The target was a DUF1488 domain-containing protein from Paracoccus.

Target sequence: MTTTTADRNFIEISTCPGKAFFFVSLVADLGVDGEMYRQMVCTGRSYEEAIMRAEKAARAAGVAVVDRVV

Starting antibody Fv, numbered sequentially along each chain: VH: EVQLVESGGGLVQPGGSLRLSCVASGLISDTYTISWVRQAPGKGLEWVSAIRLRSGRTYYSDSVKGRFTISRDSSMNTLYLQMDSLRVEDTAVYFCARSDGYYSGDRVIYNMRFDYWGQGTLVTVSS VL: QSVVTQPPSVSAAPGQKVTISCSGGSFKEFLFSASWYQQLPGTAPKLLIYDNIMRPSGIPDRFSGSKSGTSATLDITGLQTGDEADYYCGTFDISLSAVVFGGGTKLTVL

Folding the sequences together gives this model.
Amino acid sequence: MTTTTADRNFIEISTCPGKAFFFVSLVADLGVDGEMYRQMVCTGRSYEEAIMRAEKAARAAGVAVVDRVV
Amino acid sequence: EVQLVESGGGLVQPGGSLRLSCVASGLISDTYTISWVRQAPGKGLEWVSAIRLRSGRTYYSDSVKGRFTISRDSSMNTLYLQMDSLRVEDTAVYFCARSDGYYSGDRVIYNMRFDYWGQGTLVTVSS
Amino acid sequence: QSVVTQPPSVSAAPGQKVTISCSGGSFKEFLFSASWYQQLPGTAPKLLIYDNIMRPSGIPDRFSGSKSGTSATLDITGLQTGDEADYYCGTFDISLSAVVFGGGTKLTVL
């Protein structure tokens, strides 16, 4: 099974200071060591909402979730 | 303070060549990406090309691939767009625009939003 | 570049609200991140919104962005005559490895 772009790409969950808001981003490897592309694809007002949306985005993109909150 | 100034536009015949310059001041980070974005008369915006300042890696839209070359002269803080085999449909105002980026550990994290733009230079391809 | 669709024009009176939508194949659900640009007549574009909802410093909060499914939206409230401009959405299309802009929306303030 190949997850070609997915081998190096991922969905990232992050938050702001105070954890009042959560960000879900697609992080894509640009094929050059040390270069990544990030775009914020959705948000969540709670960690539970953010993880649910991250899992949907990861499934759609065929990639893993990387959780930077915990 | 970031400032971008394009020059080198003009009138050229189909099949001809032209070289555009983008003089960039206030570029204090090698994490930036500089793009050329064009706008044909009465039309919308079209991304053309980009260069990563750190790596020098270049990117092109399918519409210009093989005909246009983006490059950088870091000693002059100037970026170039060499346009060869020009066509009438290349007629446009050409802007240079910046996308920022940042370090996360040893990695550079890029985006492709354009937070600074020059005022553009007009290229007219006509017989 | 018919991959991204915007209405060609919108209009409203001063003080009212307008909504400009952006959609198309580059706007895959859960995968896109939209930016919005204002282009006043005879000027370069100016970034209004990035990452679907974020405002750069200096952009008033009467400009707001949102995302629903496969569509991005720019809302402008408290409409002023100085808002009369062309508005473009844009996104990085992963499959094309390229930035794609919408065709633009001309806003007229009556």

All structures and binding effects here were predicted by computation, and none was measured in an experiment.

The first candidate, VH I109L with VH Y110F, was predicted to weaken binding. In CDR-H3, VH Ile109 had rested against the target's Met36 and Arg38, while VH Tyr110 formed main-chain hydrogen bonds with both and lay against Glu35 and Tyr37. The variant could not be placed reliably, so the cost of each swap was unclear. The starting design remained the template, the best design so far.

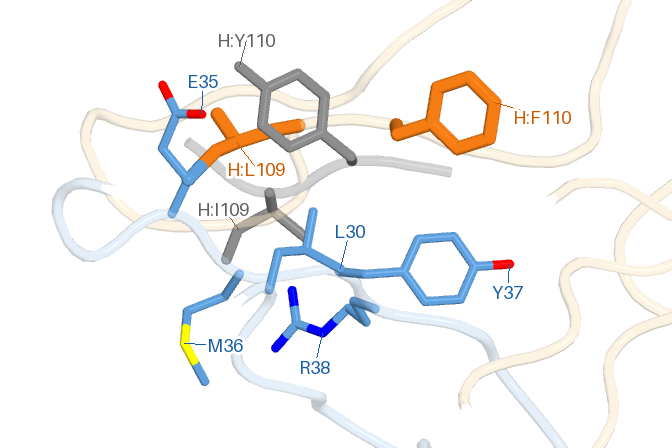
VH Y110F and I109L near target Glu35 to Arg38, with old side chains gray, new ones orange and target residues blue. Each close-up shows one of several predicted models, with close polar atoms joined by dashes; the text follows the consensus of the predictions, so the two can differ.

Combining VH N111R with VL S33Q and D51E also weakened predicted binding. VH Asn111 had only grazed the target, but VL Ser33 had hydrogen-bonded to the backbone of target Met40, a residue VL Asp51 also touched. Longer side chains may have fitted poorly there, though no dependable complex emerged to show it.

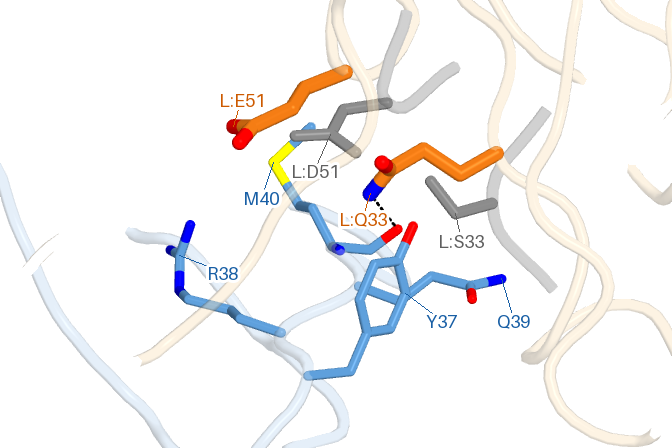
VL S33Q and D51E beside target Gln39 and Met40.

Next came VH Y102W, R107K and Y110T, which together were predicted to weaken binding. VH Tyr102 had hydrogen-bonded to target Arg38, and VH Arg107 had leaned on target Gly34 and Met36. The new arrangement was uncertain, although losing the hydroxyl at VH 102 or the ring at VH 110 could have mattered.

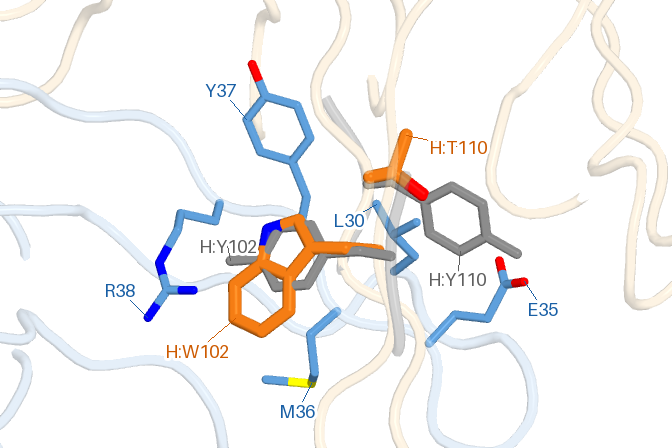
VH Y110T and Y102W around target Glu35, Tyr37 and Arg38.

VH R107T with M112G was predicted to strengthen binding, and this candidate became the template. VH Thr107 kept the contacts with target Gly34 and Met36 and added Glu35. VH Gly112 traded methionine's packing against target Tyr37 for a hydrogen bond from its own backbone. Smaller residues may have let the loop settle along the target strand, but neither swap was tested alone.

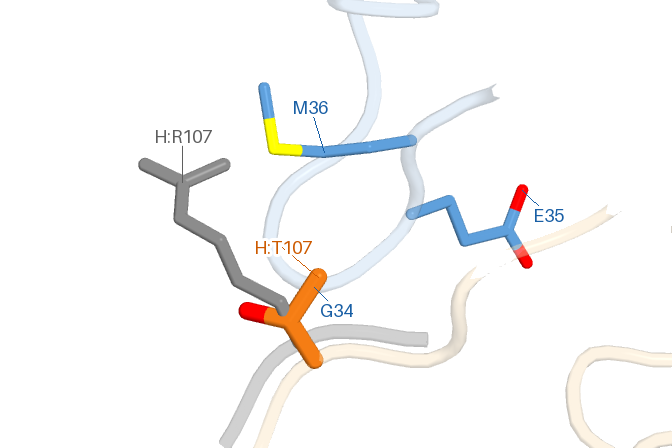
VH R107T against target Gly34, Glu35 and Met36.

Predicted binding weakened sharply with VL S33H and M54F. VL Ser33 had sat against target Gln39, whereas VL Met54 had no consistent partner. Crowding by the histidine ring was plausible, but the modelled complex was too uncertain to confirm it.

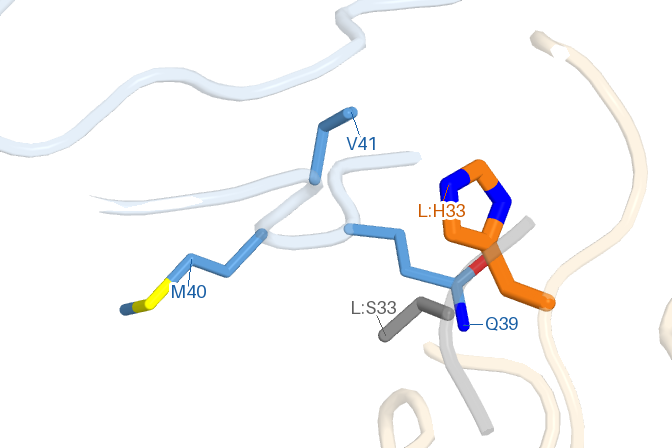
VL S33H next to target Gln39, Met40 and Val41.

A candidate carrying VH R52S and VL L31D strengthened predicted binding, and both swaps entered the template. VH Ser52 replaced a salt bridge to target Glu35 with a hydrogen bond, while VL Asp31 kept the bond from its backbone to target Gln39. Elsewhere, VH Arg54 and VL Asp51 gained hydrogen bonds to the backbones of target Gly34 and Met40, respectively, and VH Tyr102 settled against target Arg38. The benefit may therefore have come through these surrounding adjustments.

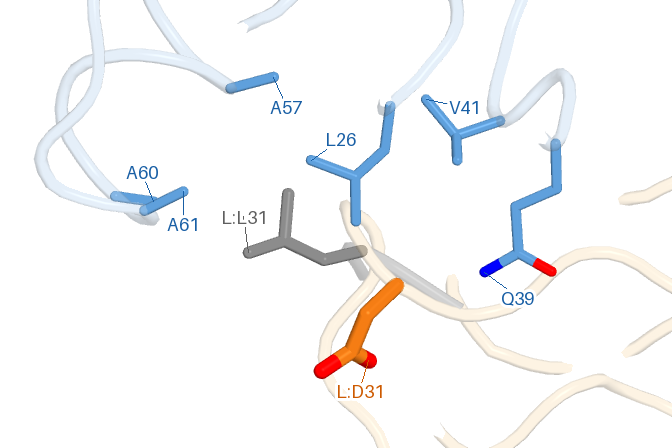
VL L31D with target Gln39, Val41 and Ala61.

Two glycine swaps, VH D106G and R113G, were predicted to weaken binding greatly. VH Asp106 had only brushed target Gly34, and VH Arg113 had no lasting contact, so direct contacts did not explain the result. No reliable placement was found, perhaps because the extra glycines made CDR-H3 too flexible.

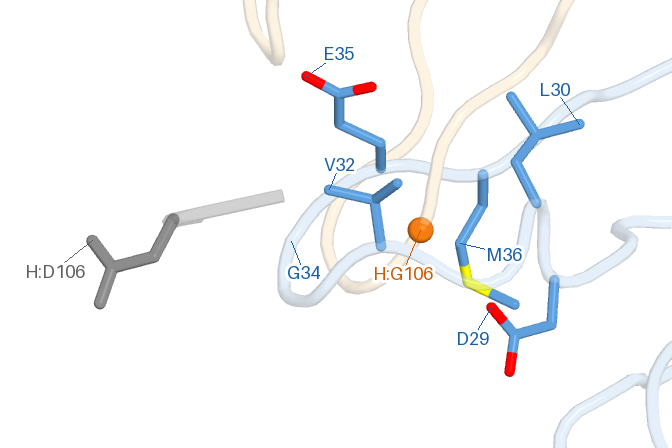
VH D106G, overlaid on the earlier design's pose, near target Gly34, Glu35 and Met36.

With VL F30T and S97V, binding was predicted to weaken. VL Phe30 had covered the target's helical residues Ala57, Ala60 and Ala61. Threonine retained only Ala57 of these, though its backbone bonded to target Gln39. VL 97 skimmed target Leu30 before and after, and VL Asp51 lost its bond to target Met40. The alanine patch probably preferred a broad nonpolar ring.

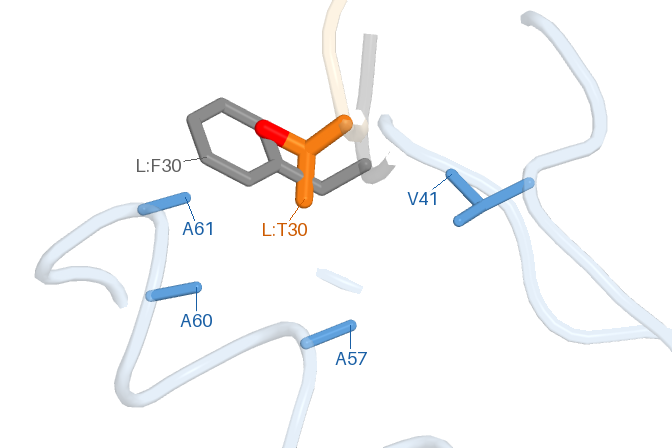
VL F30T facing target Ala57, Ala60 and Ala61.

VH S55D plus V108I substantially weakened predicted binding. VH Ser55 had hydrogen-bonded to target Glu35, and VH Val108 had paired its backbone with target Gly34 and Met36. Putting aspartate near a glutamate suggested charge repulsion, but there was no trustworthy structure, and a contribution from the bulkier isoleucine could not be excluded.

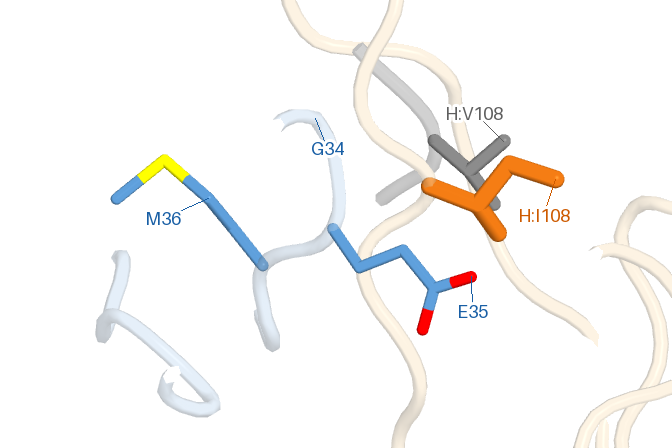
VH V108I, superimposed on the earlier design's pose, alongside target Gly34 to Met36.

The pairing of VH Y102R and VL L96D was likewise predicted to weaken binding by a wide margin. VH Tyr102 had lain against target Arg38, so arginine might have brought two positive charges together. VL Leu96 had scarcely reached target Met1. The new contacts could not be resolved.

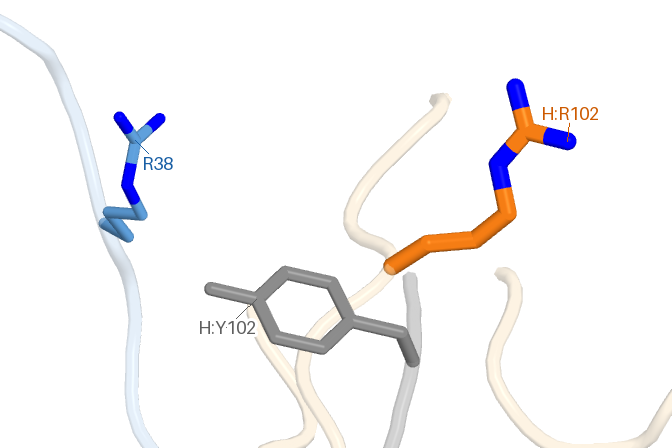
VH Y102R, laid onto the earlier design's pose, beside target Arg38.

VH Y110L and VL F92G together caused a large predicted weakening. VH Tyr110 had touched target Leu30 and hydrogen-bonded to Glu35 in addition to its backbone pairing, and VL Phe92 had pressed against target Leu30 and Tyr37. Removing both rings probably hollowed out this shared patch, and the variant had no well-defined placement.

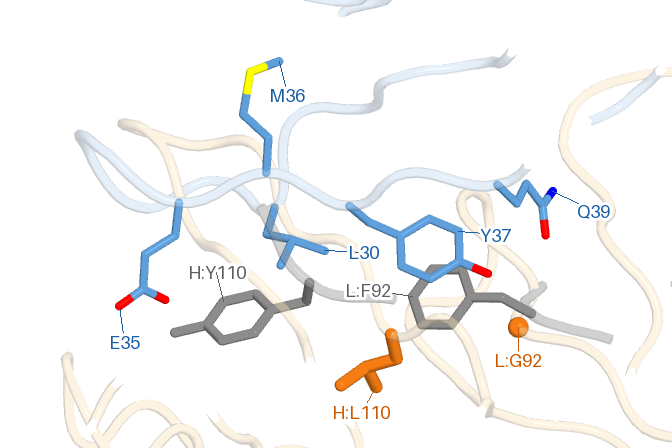
VH Y110L and VL F92G, mapped onto the earlier design's pose, near target Leu30, Glu35 and Tyr37.

The next candidate, VH S52A and S55Y with VL S97A, was predicted to weaken binding. Both VH serines had hydrogen-bonded to target Glu35. VH Ala52 hardly reached it, and VH Tyr55 offered only packing against it and Gly34. VL 97 lost its faint contact. Although VH Ile109 picked up target Val27, the bonds from VH Arg54 and VL Asp51 to the target backbone disappeared. Added packing apparently did not make up for the lost hydrogen bonds.

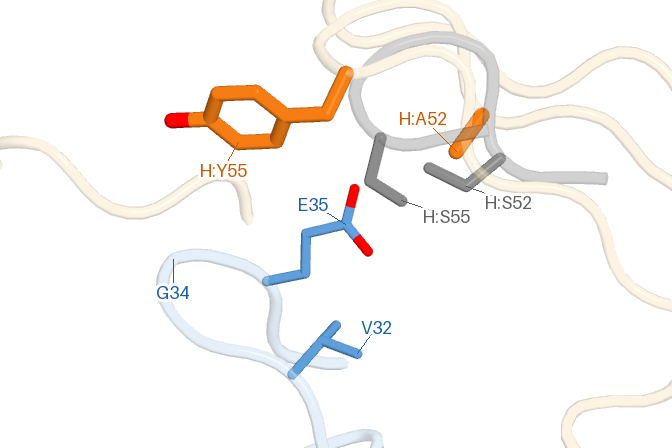
VH S55Y and S52A around target Gly34 and Glu35.

VH Y32H, VL M54F and VL S97K jointly strengthened predicted binding and were carried into the template. VL Phe54 reached target Phe23, giving a previously unengaged position an aromatic partner. VL Lys97 lay along target Leu30 and hydrogen-bonded to its backbone, where the shorter serine had barely made contact. VH 32 stayed without a steady partner.

In addition, VH Arg54 gained contacts with target Asp33 and Glu35, and VH Gly112 regained its bond to target Tyr37, while VH Tyr102 and Thr107 lost their packing against target Arg38 and Glu35, respectively. No single swap could be credited, but the result suggested that VL S33H had been the problem in the earlier candidate containing M54F.

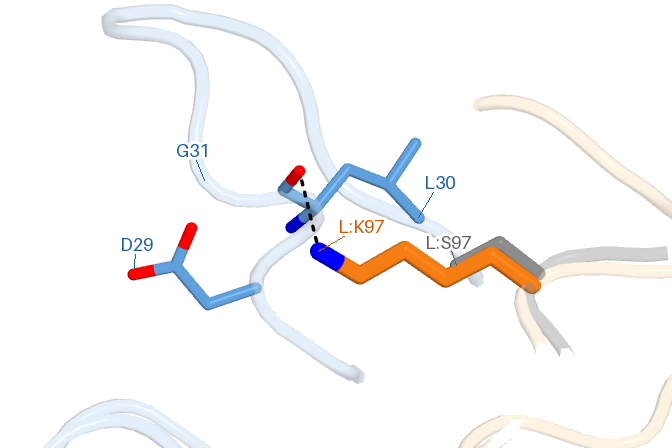
VL S97K beside target Asp29, Leu30 and Gly31.

Binding was predicted to weaken markedly with VL S33D and F54Y. VL Asp33 preserved serine's contacts and added packing against target Met40, VL Tyr54 still met target Phe23, and some packing was gained elsewhere. However, VL Glu29 lost its salt bridge to target Arg53, and VL Asp51 lost its bond to target Met40. A second carboxylate near VL Asp51 may have disturbed this region, though the added tyrosine hydroxyl could also have contributed.

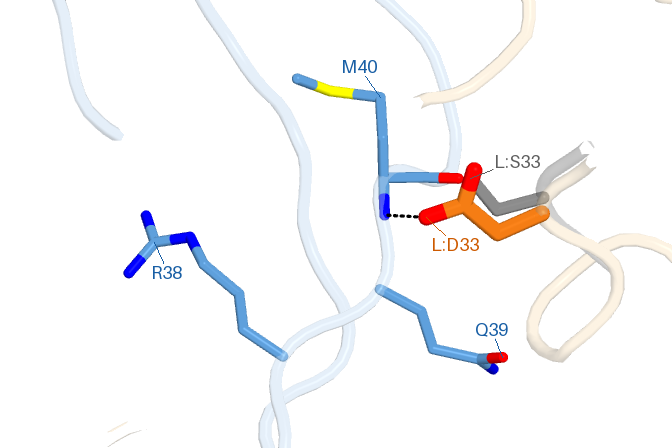
VL S33D next to target Arg38, Gln39 and Met40.

VL F30Y with F32V was predicted to weaken binding severely. VL Tyr30 kept target Ala61 but exchanged Ala57 and Ala60 for Leu26, perhaps because its hydroxyl suited the alanine patch poorly. VL Phe32 had made only glancing contacts, as did valine, but its ring may have supported the loop. The salt bridge to target Arg53 vanished, as did the bonds from VL Asp51 and Asn52 to target Met40.

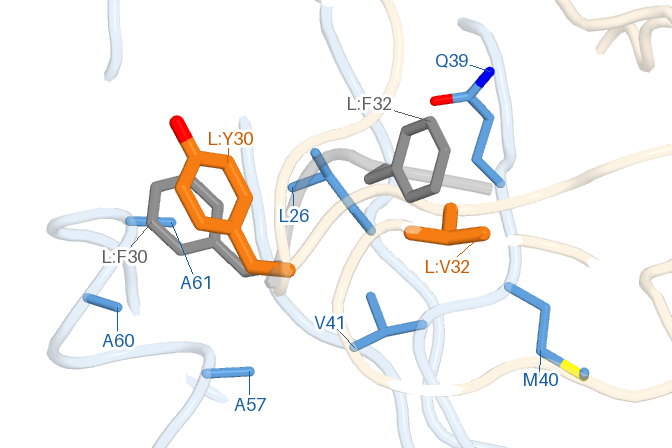
VL F30Y and F32V among target Leu26, Val41, Ala57, Ala60 and Ala61.

The best design overall was thus the template carrying VH Y32H, R52S, R107T and M112G with VL L31D, M54F and S97K. Its predicted binding was much stronger than the starting design's, with moderate confidence in the modelled interface.

Final sequence: VH: EVQLVESGGGLVQPGGSLRLSCVASGLISDTHTISWVRQAPGKGLEWVSAISLRSGRTYYSDSVKGRFTISRDSSMNTLYLQMDSLRVEDTAVYFCARSDGYYSGDTVIYNGRFDYWGQGTLVTVSS VL: QSVVTQPPSVSAAPGQKVTISCSGGSFKEFDFSASWYQQLPGTAPKLLIYDNIFRPSGIPDRFSGSKSGTSATLDITGLQTGDEADYYCGTFDISLKAVVFGGGTKLTVL

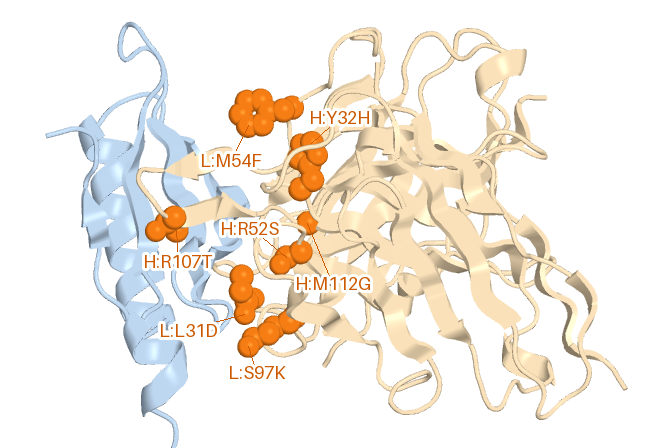
The final complex, with the target pale blue, the binder pale orange and side chains that differ from the start as orange spheres.

Taken together, the predictions favored a binder that gripped the target's backbone from Gly34 to Val41. VH Val108 and Tyr110 supplied main-chain pairing, and VL Ser33, Asp51, Asn52 and Lys67 continued along the strand with polar side chains. Small residues were favored at VH 107 and 112, and serines at VH 52 and 55 joined VH Arg54 and Tyr110 around target Glu35. Aromatic rings suited the nonpolar patches: VL Phe30 on the helical alanines, VL Phe54 on target Phe23, and VH Tyr110 with VL Phe92 on target Leu30. VL Lys97 reached the backbone of that same leucine, while VL Glu29 complemented target Arg53.

The predictions disfavored bulk or negative charge at VL 33, polar replacements for VL Phe30, replacing VH Tyr110, glycines at VH 106 and 113, and like charges beside target Glu35 or Arg38. Because every candidate combined swaps, these preferences for individual positions remained inferences.